Student: The target is the DNA recombination protein RmuC from Gammaproteobacteria: MRSLQSINTSLEADLREVTTRMEAAQQHADDKIRQMINSEQRLSEQFENLANRIFEHSNRRVDEQNRQSLNSLLSPLREQLDGFRRQFRTALVKKHRNVIP
The starting minibinder is: VPREEMTEEEQERRAEAQLDAMQAGFAAMSILDTGGPPEAMRRAIRDLERVKRRIPPGSSLARISDALIEQLRRRLAQ

Folding the sequences together gives this model.
Amino acid sequence: MRSLQSINTSLEADLREVTTRMEAAQQHADDKIRQMINSEQRLSEQFENLANRIFEHSNRRVDEQNRQSLNSLLSPLREQLDGFRRQFRTALVKKHRNVIP
Amino acid sequence: VPREEMTEEEQERRAEAQLDAMQAGFAAMSILDTGGPPEAMRRAIRDLERVKRRIPPGSSLARISDALIEQLRRRLAQ
């Protein structure tokens, strides 16, 4: 009886410690996702500005040298966005995999 | 629906959809700039139509997606 109470008390303490660490990890994942959502808003504004420049350029029939410069800007932005999308997807998977029922 | 009134899961799905729409938009802009082959233009149109269904109607991203689709279709008709 006394040894079972001691084991039970130890297990309860261990369970509390694990639960606390899991809750802290979940809060960190939520904060990361919230930060990335805010960064997405700023990316969306930059995307809109770039799209509007492309539409204005297309309507003005500007020379071909400006086309080459625009493509030089588009390629690295696409790579940067693709990297951000992968990080966002990975963060979402981790958040939903690490939730304890 | 304003962002602060959505559930956390709805905010996550909306952000993911908007990122996907931006990626499809950048791909379409690159094709329009370089003059890619007709097959790439048709693929870009399909991708834009797919992601547009996941973003709010009437949003800036939705209007930009529609404008890109229109330009791609004009190029295909030449």

Tutor: Nothing here is measured in a lab; every structure and every effect is a computed prediction.

Student: What happens with R3E and Q23E in the binder?

Tutor: The pair is predicted to be neutral. In a binder loop, R3E gives up a salt bridge to target E40. On helix 1, Q23E gains salt bridges to target R78 and R85, but sits near the like-charged D82. Gains and losses may cancel. The starting design remains the baseline, the design each new mutant is built on and compared with.

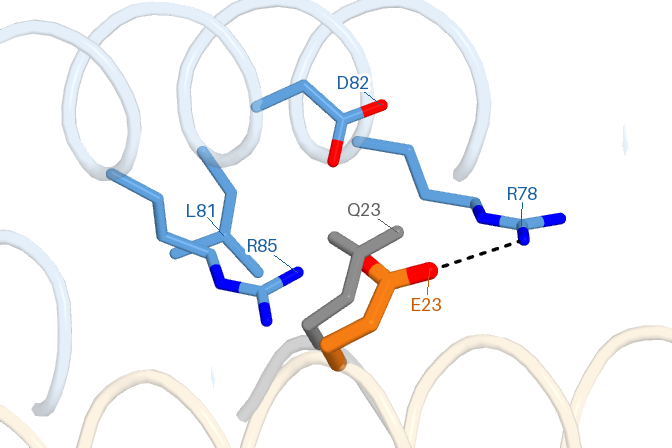
Q23E near target R78, D82 and R85, with the old side chain gray, the new one orange and target residues blue. Each close-up shows one of several predicted models, with close polar atoms joined by dashes; only those that persist from model to model count as bonds in the text.

Student: And R3E with A67I?

Tutor: This mutant is predicted to be deleterious. Binder A67, on helix 3, rests against target F55. Isoleucine might crowd that spot, but the mutant cannot be placed reliably on the target, and neither substitution appears alone.

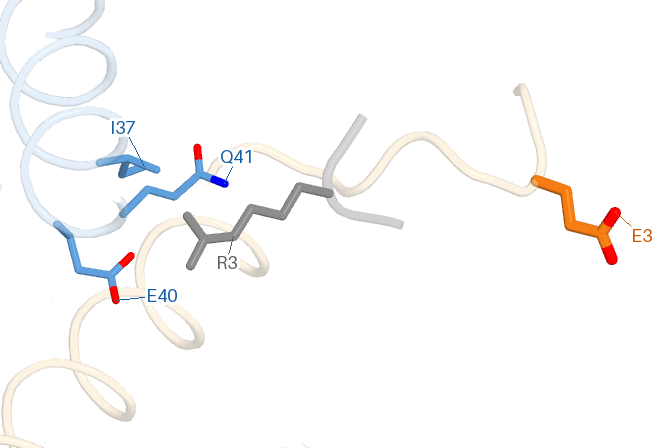
R3E near target I37, E40 and Q41, with the mutant overlaid on the earlier pose.

Student: What does Q11R do?

Tutor: The prediction is neutral. Glutamine and arginine at this helix 1 position both only graze target I37, so the added charge seems to find no partner.

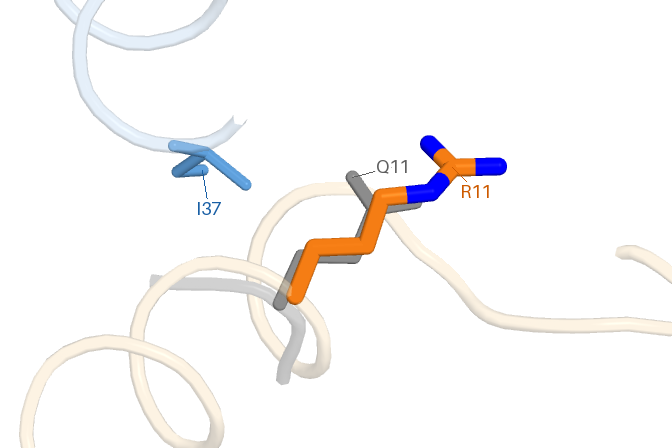
Q11R beside target I37.

Student: How about M29L?

Tutor: It is predicted to be deleterious. Binder M29, on helix 1, nestles among target F47, A51, I54 and L74. Branched leucine may fit there less well than flexible methionine, though the mutant's placement is too uncertain to show its contacts.

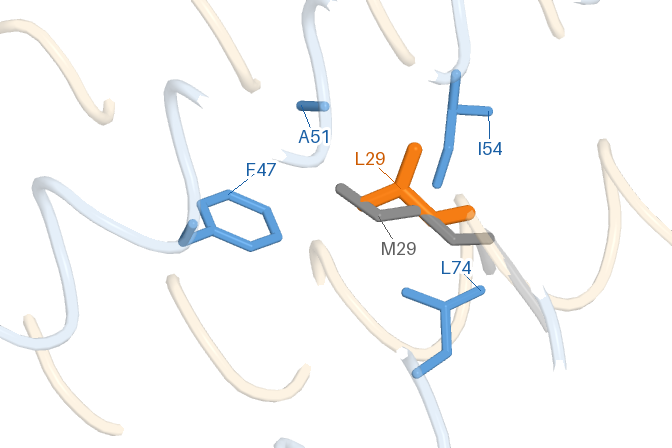
M29L among target F47, A51, I54 and L74.

Student: And L19M?

Tutor: That is predicted to be neutral. Binder L19, on helix 1, touches target E40, F84, R85 and F88. Methionine keeps these and reaches L81, while binder A15 and Q18 lose contacts nearby, perhaps an even trade. Leucine stays.

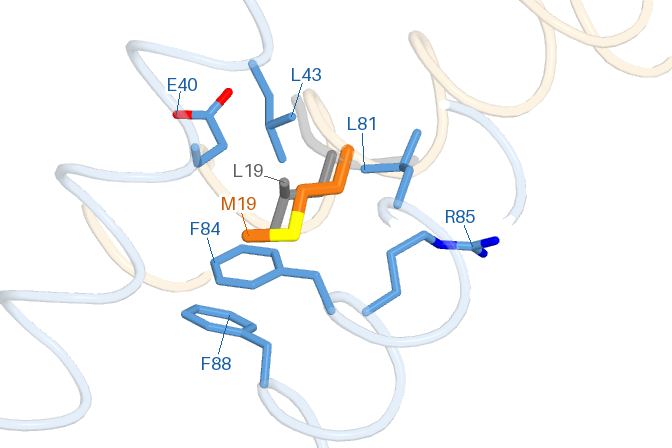
L19M with target E40, L81, F84, R85 and F88.

Student: What comes of Q23S with I31A?

Tutor: Together they are predicted to be beneficial, and both enter the baseline. Glutamine merely leans on target R85, whereas serine also hydrogen bonds to it. Binder M22 gains target L81 while leaving E40 and L43. Position 31, also on helix 1, has no lasting target contact before or after. The hydrogen bond is a plausible cause, but the credit belongs to the pair.

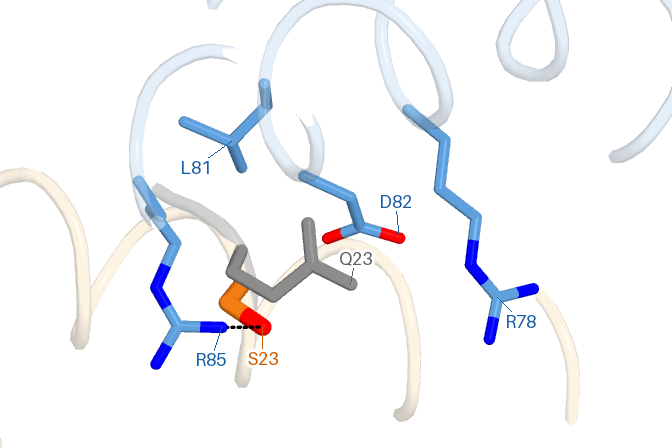
Q23S near target R78, L81, D82 and R85.

Student: What about S60T?

Tutor: The predicted effect is deleterious. On helix 3, serine and threonine both touch target E48, so the contacts do not explain the cost of the extra methyl group.

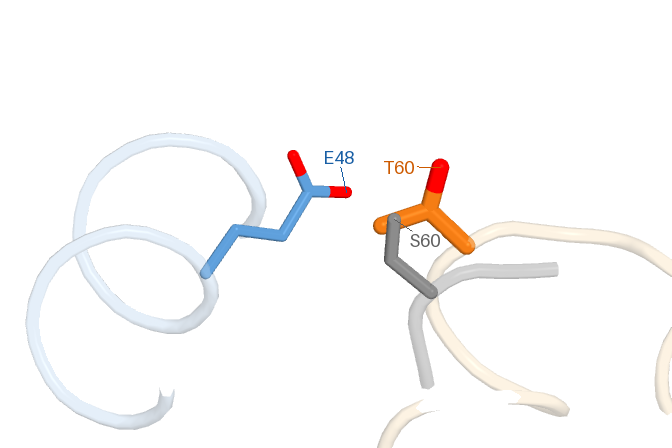
S60T beside target E48.

Student: How does A15N fare?

Tutor: It is predicted to be strongly deleterious. Binder A15, on helix 1, lies against target E40 and F88, and with asparagine no dependable arrangement emerges. A polar amide may be costly to bury beside that aromatic ring, and asparagine also favors helices less than alanine does.

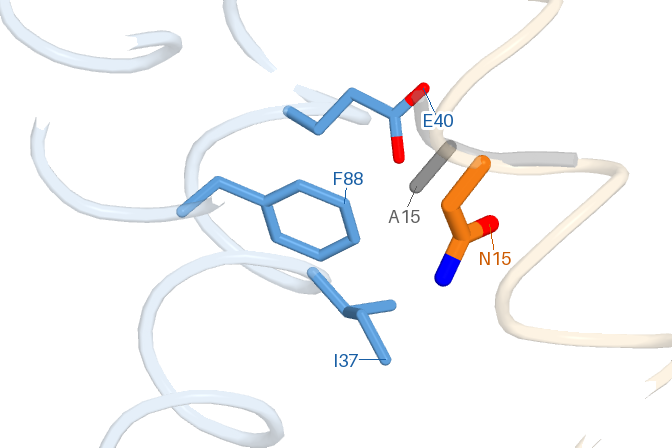
A15N near target I37, E40 and F88.

Student: And E16Y?

Tutor: This one is predicted to be deleterious. Binder E16, on helix 1, forms a salt bridge with target R89. Tyrosine instead lies against R85, F88 and R89, which apparently does not make up for the lost charge pairing.

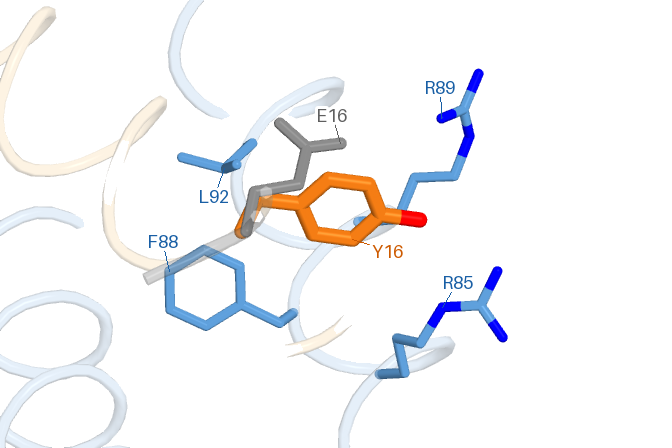
E16Y with target R85, F88, R89 and L92.

Student: What does L19Y give?

Tutor: A deleterious prediction. Tyrosine hydrogen bonds to the backbone of target M36 and reaches L43 and L81, but loses leucine's contact with F88. Since methionine keeps F88 and is tolerated, the rigid, polar-tipped ring may be the wrong shape for this site.

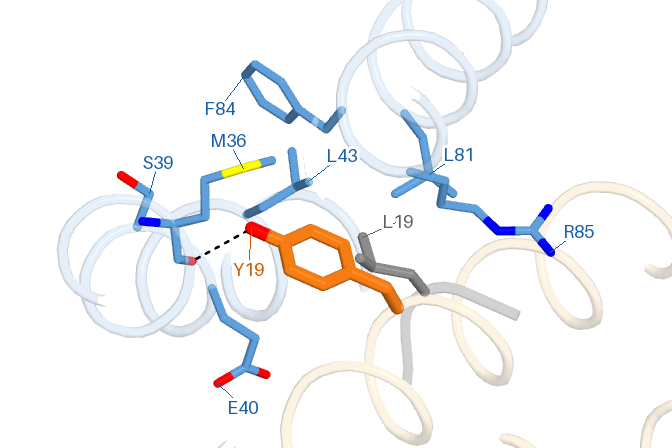
L19Y among target M36, E40, L43, L81, F84 and R85.

Student: What about E8F with D20P?

Tutor: The pair is predicted to be strongly deleterious. On helix 1, E8F trades salt bridges to target R34 and K95 for nonpolar contact with I33 and K95, while removing a like charge near D30. D20P still touches target R85 but loses salt bridges to it and R89. Proline also tends to break helices, though either substitution could contribute.

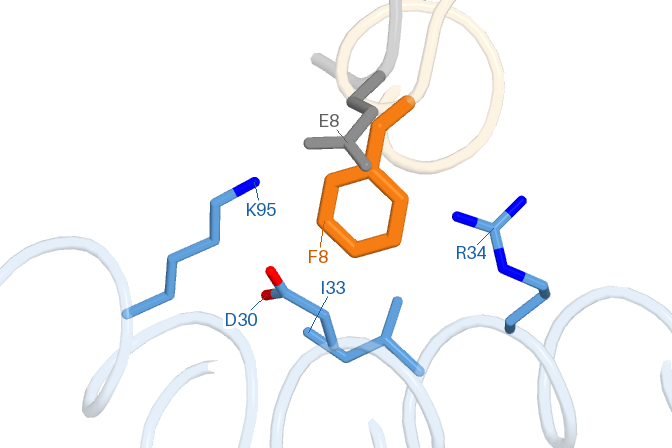
E8F near target D30, I33, R34 and K95.

Student: And F26M?

Tutor: It is predicted to be beneficial and joins the baseline. On helix 1, methionine keeps phenylalanine's contacts with target F47, L74, L77 and R78, and exchanges L81 for L50. Binder M29 now reaches target L50 too. A flexible chain may settle into this largely hydrophobic patch more easily than a ring.

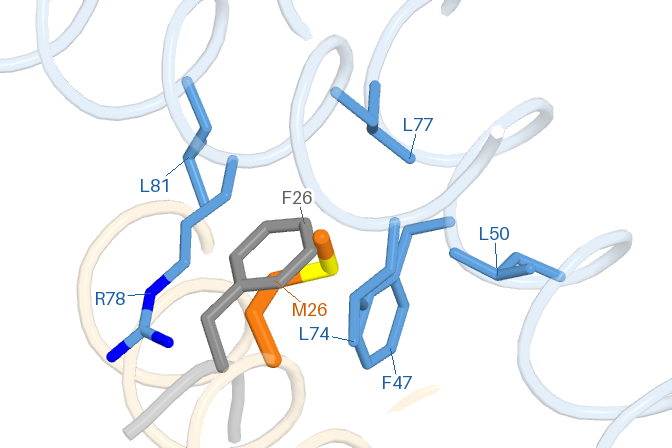
F26M among target F47, L50, L74, L77, R78 and L81.

Student: How does A15L fare?

Tutor: The predicted effect is beneficial, so it is carried forward. Alanine touches only target F88 in this baseline, while leucine spans M36, I37, E40, F84 and F88. Binder E16 loses its salt bridge to target R89, but filling this space seems to outweigh that. Given the result with similarly sized asparagine, the site probably needs its bulk to be nonpolar.

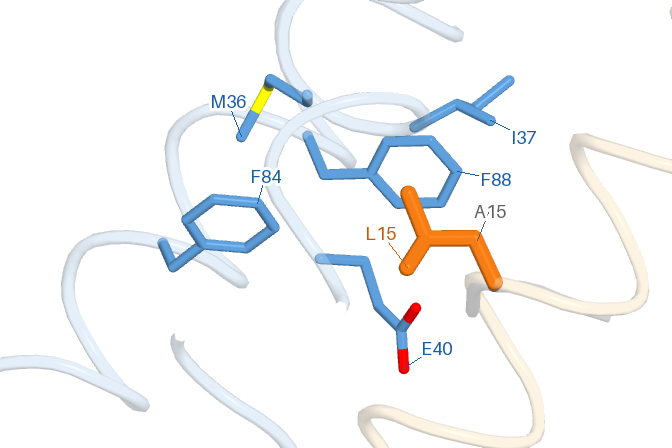
A15L among target M36, I37, E40, F84 and F88.

Student: What happens with L19V and L61F?

Tutor: This mutant is predicted to be strongly deleterious. Valine keeps target F84 and R85 but loses F88. On helix 3, L61F retains target F47 and adds S44. This mutant alone cannot separate the two effects.

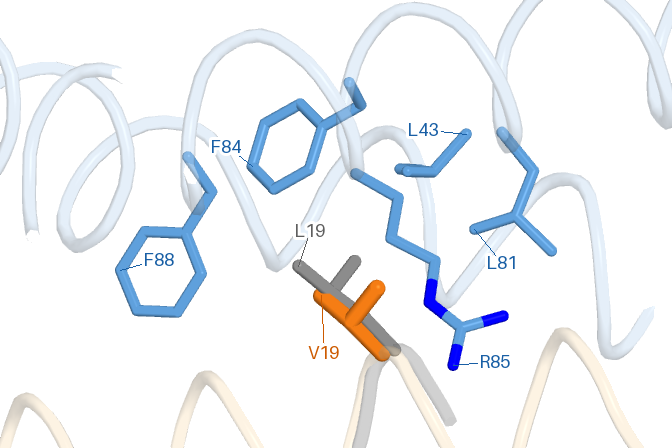
L19V near target L43, L81, F84, R85 and F88.

Student: And D20W?

Tutor: The prediction is deleterious. Aspartate's salt bridge to target R85 gives way to a tryptophan that hardly reaches it, suggesting that charge matters more than bulk here.

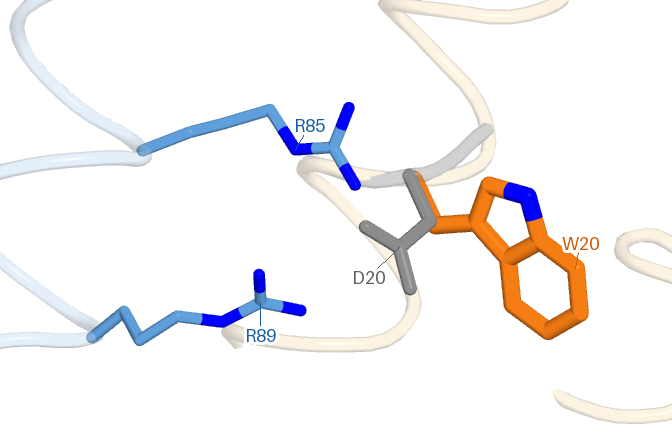
D20W beside target R85 and R89.

Student: What does L19V do alone?

Tutor: It is predicted to be deleterious. Target F88 again drops out of contact, probably because valine is too short. The loss is larger when L61F comes along, which suggests that L61F adds harm in that pairing.

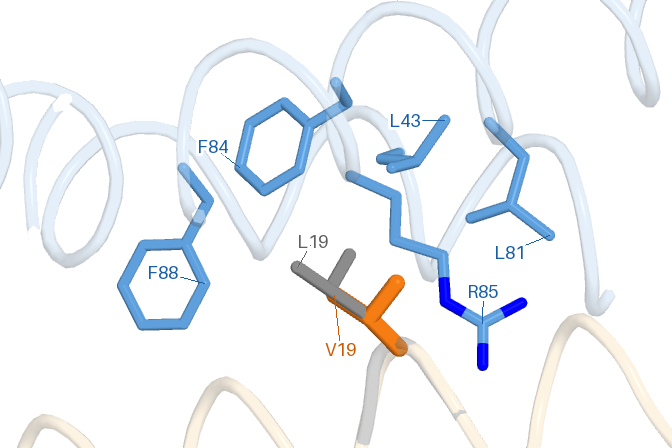
L19V alone, with target L81, F84, R85 and F88.

Student: How about S23Q with M26N?

Tutor: Together they are predicted to be strongly deleterious. The binder shifts on the target. Position 23 loses its hydrogen bond to target R85 and meets Q46 instead. Binder N26 leaves target F47, L74, L77 and R78, and hydrogen bonds to Q46, N49 and the L50 backbone. These polar contacts seem a poor replacement for hydrophobic burial, though neither substitution is isolated.

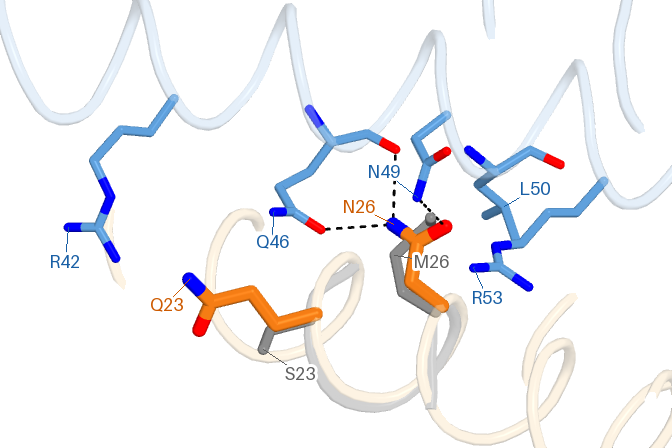
M26N and S23Q near target Q46, N49 and L50, with the old binder overlaid on the new pose.

Student: Which design comes out best overall?

Tutor: The one carrying A15L, Q23S, F26M and I31A, a combination predicted to be strongly beneficial relative to the start, with a confidently modelled interface: VPREEMTEEEQERRLEAQLDAMSAGMAAMSALDTGGPPEAMRRAIRDLERVKRRIPPGSSLARISDALIEQLRRRLAQ

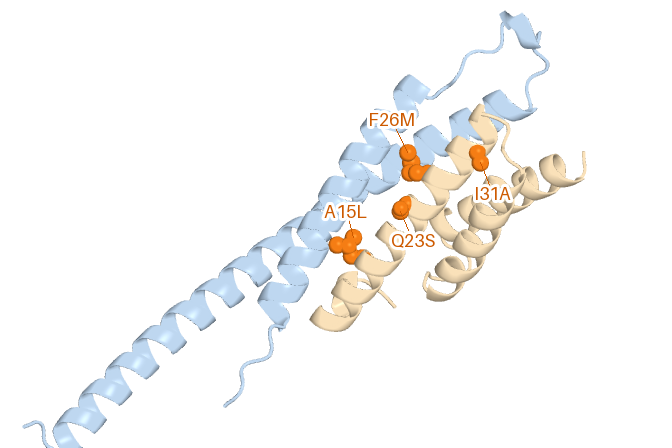
The final complex, with the target pale blue, the binder pale orange and side chains that differ from the start as orange spheres.

Student: So what does this target want from a binder?

Tutor: The predictions favor a well-fitted hydrophobic stripe along helix 1. Leucine at 15 and leucine or methionine at 19 cover target F84 and F88. Methionines at 22, 26 and 29 gather around target F47, with the latter two reaching L50 and L74. From helix 3, binder L61 and I64 also meet target F47, while binder A67 and L68 meet target F55.

Around that stripe, they favor keeping aspartate at 20 for target R85, and serine at 60. Serine at 23 also bonds to R85, though its benefit appears only together with I31A. Binder E8 and E12 supply negative charge for target K95.

They disfavor asparagine at 15, tyrosine at 16, valine or tyrosine at 19, tryptophan at 20, leucine at 29 and threonine at 60. Proline at 20, asparagine at 26 and added bulk at 8, 61 or 67 are suspect from paired substitutions only. Extra contacts appear to help only when the side chain's shape and polarity suit the site.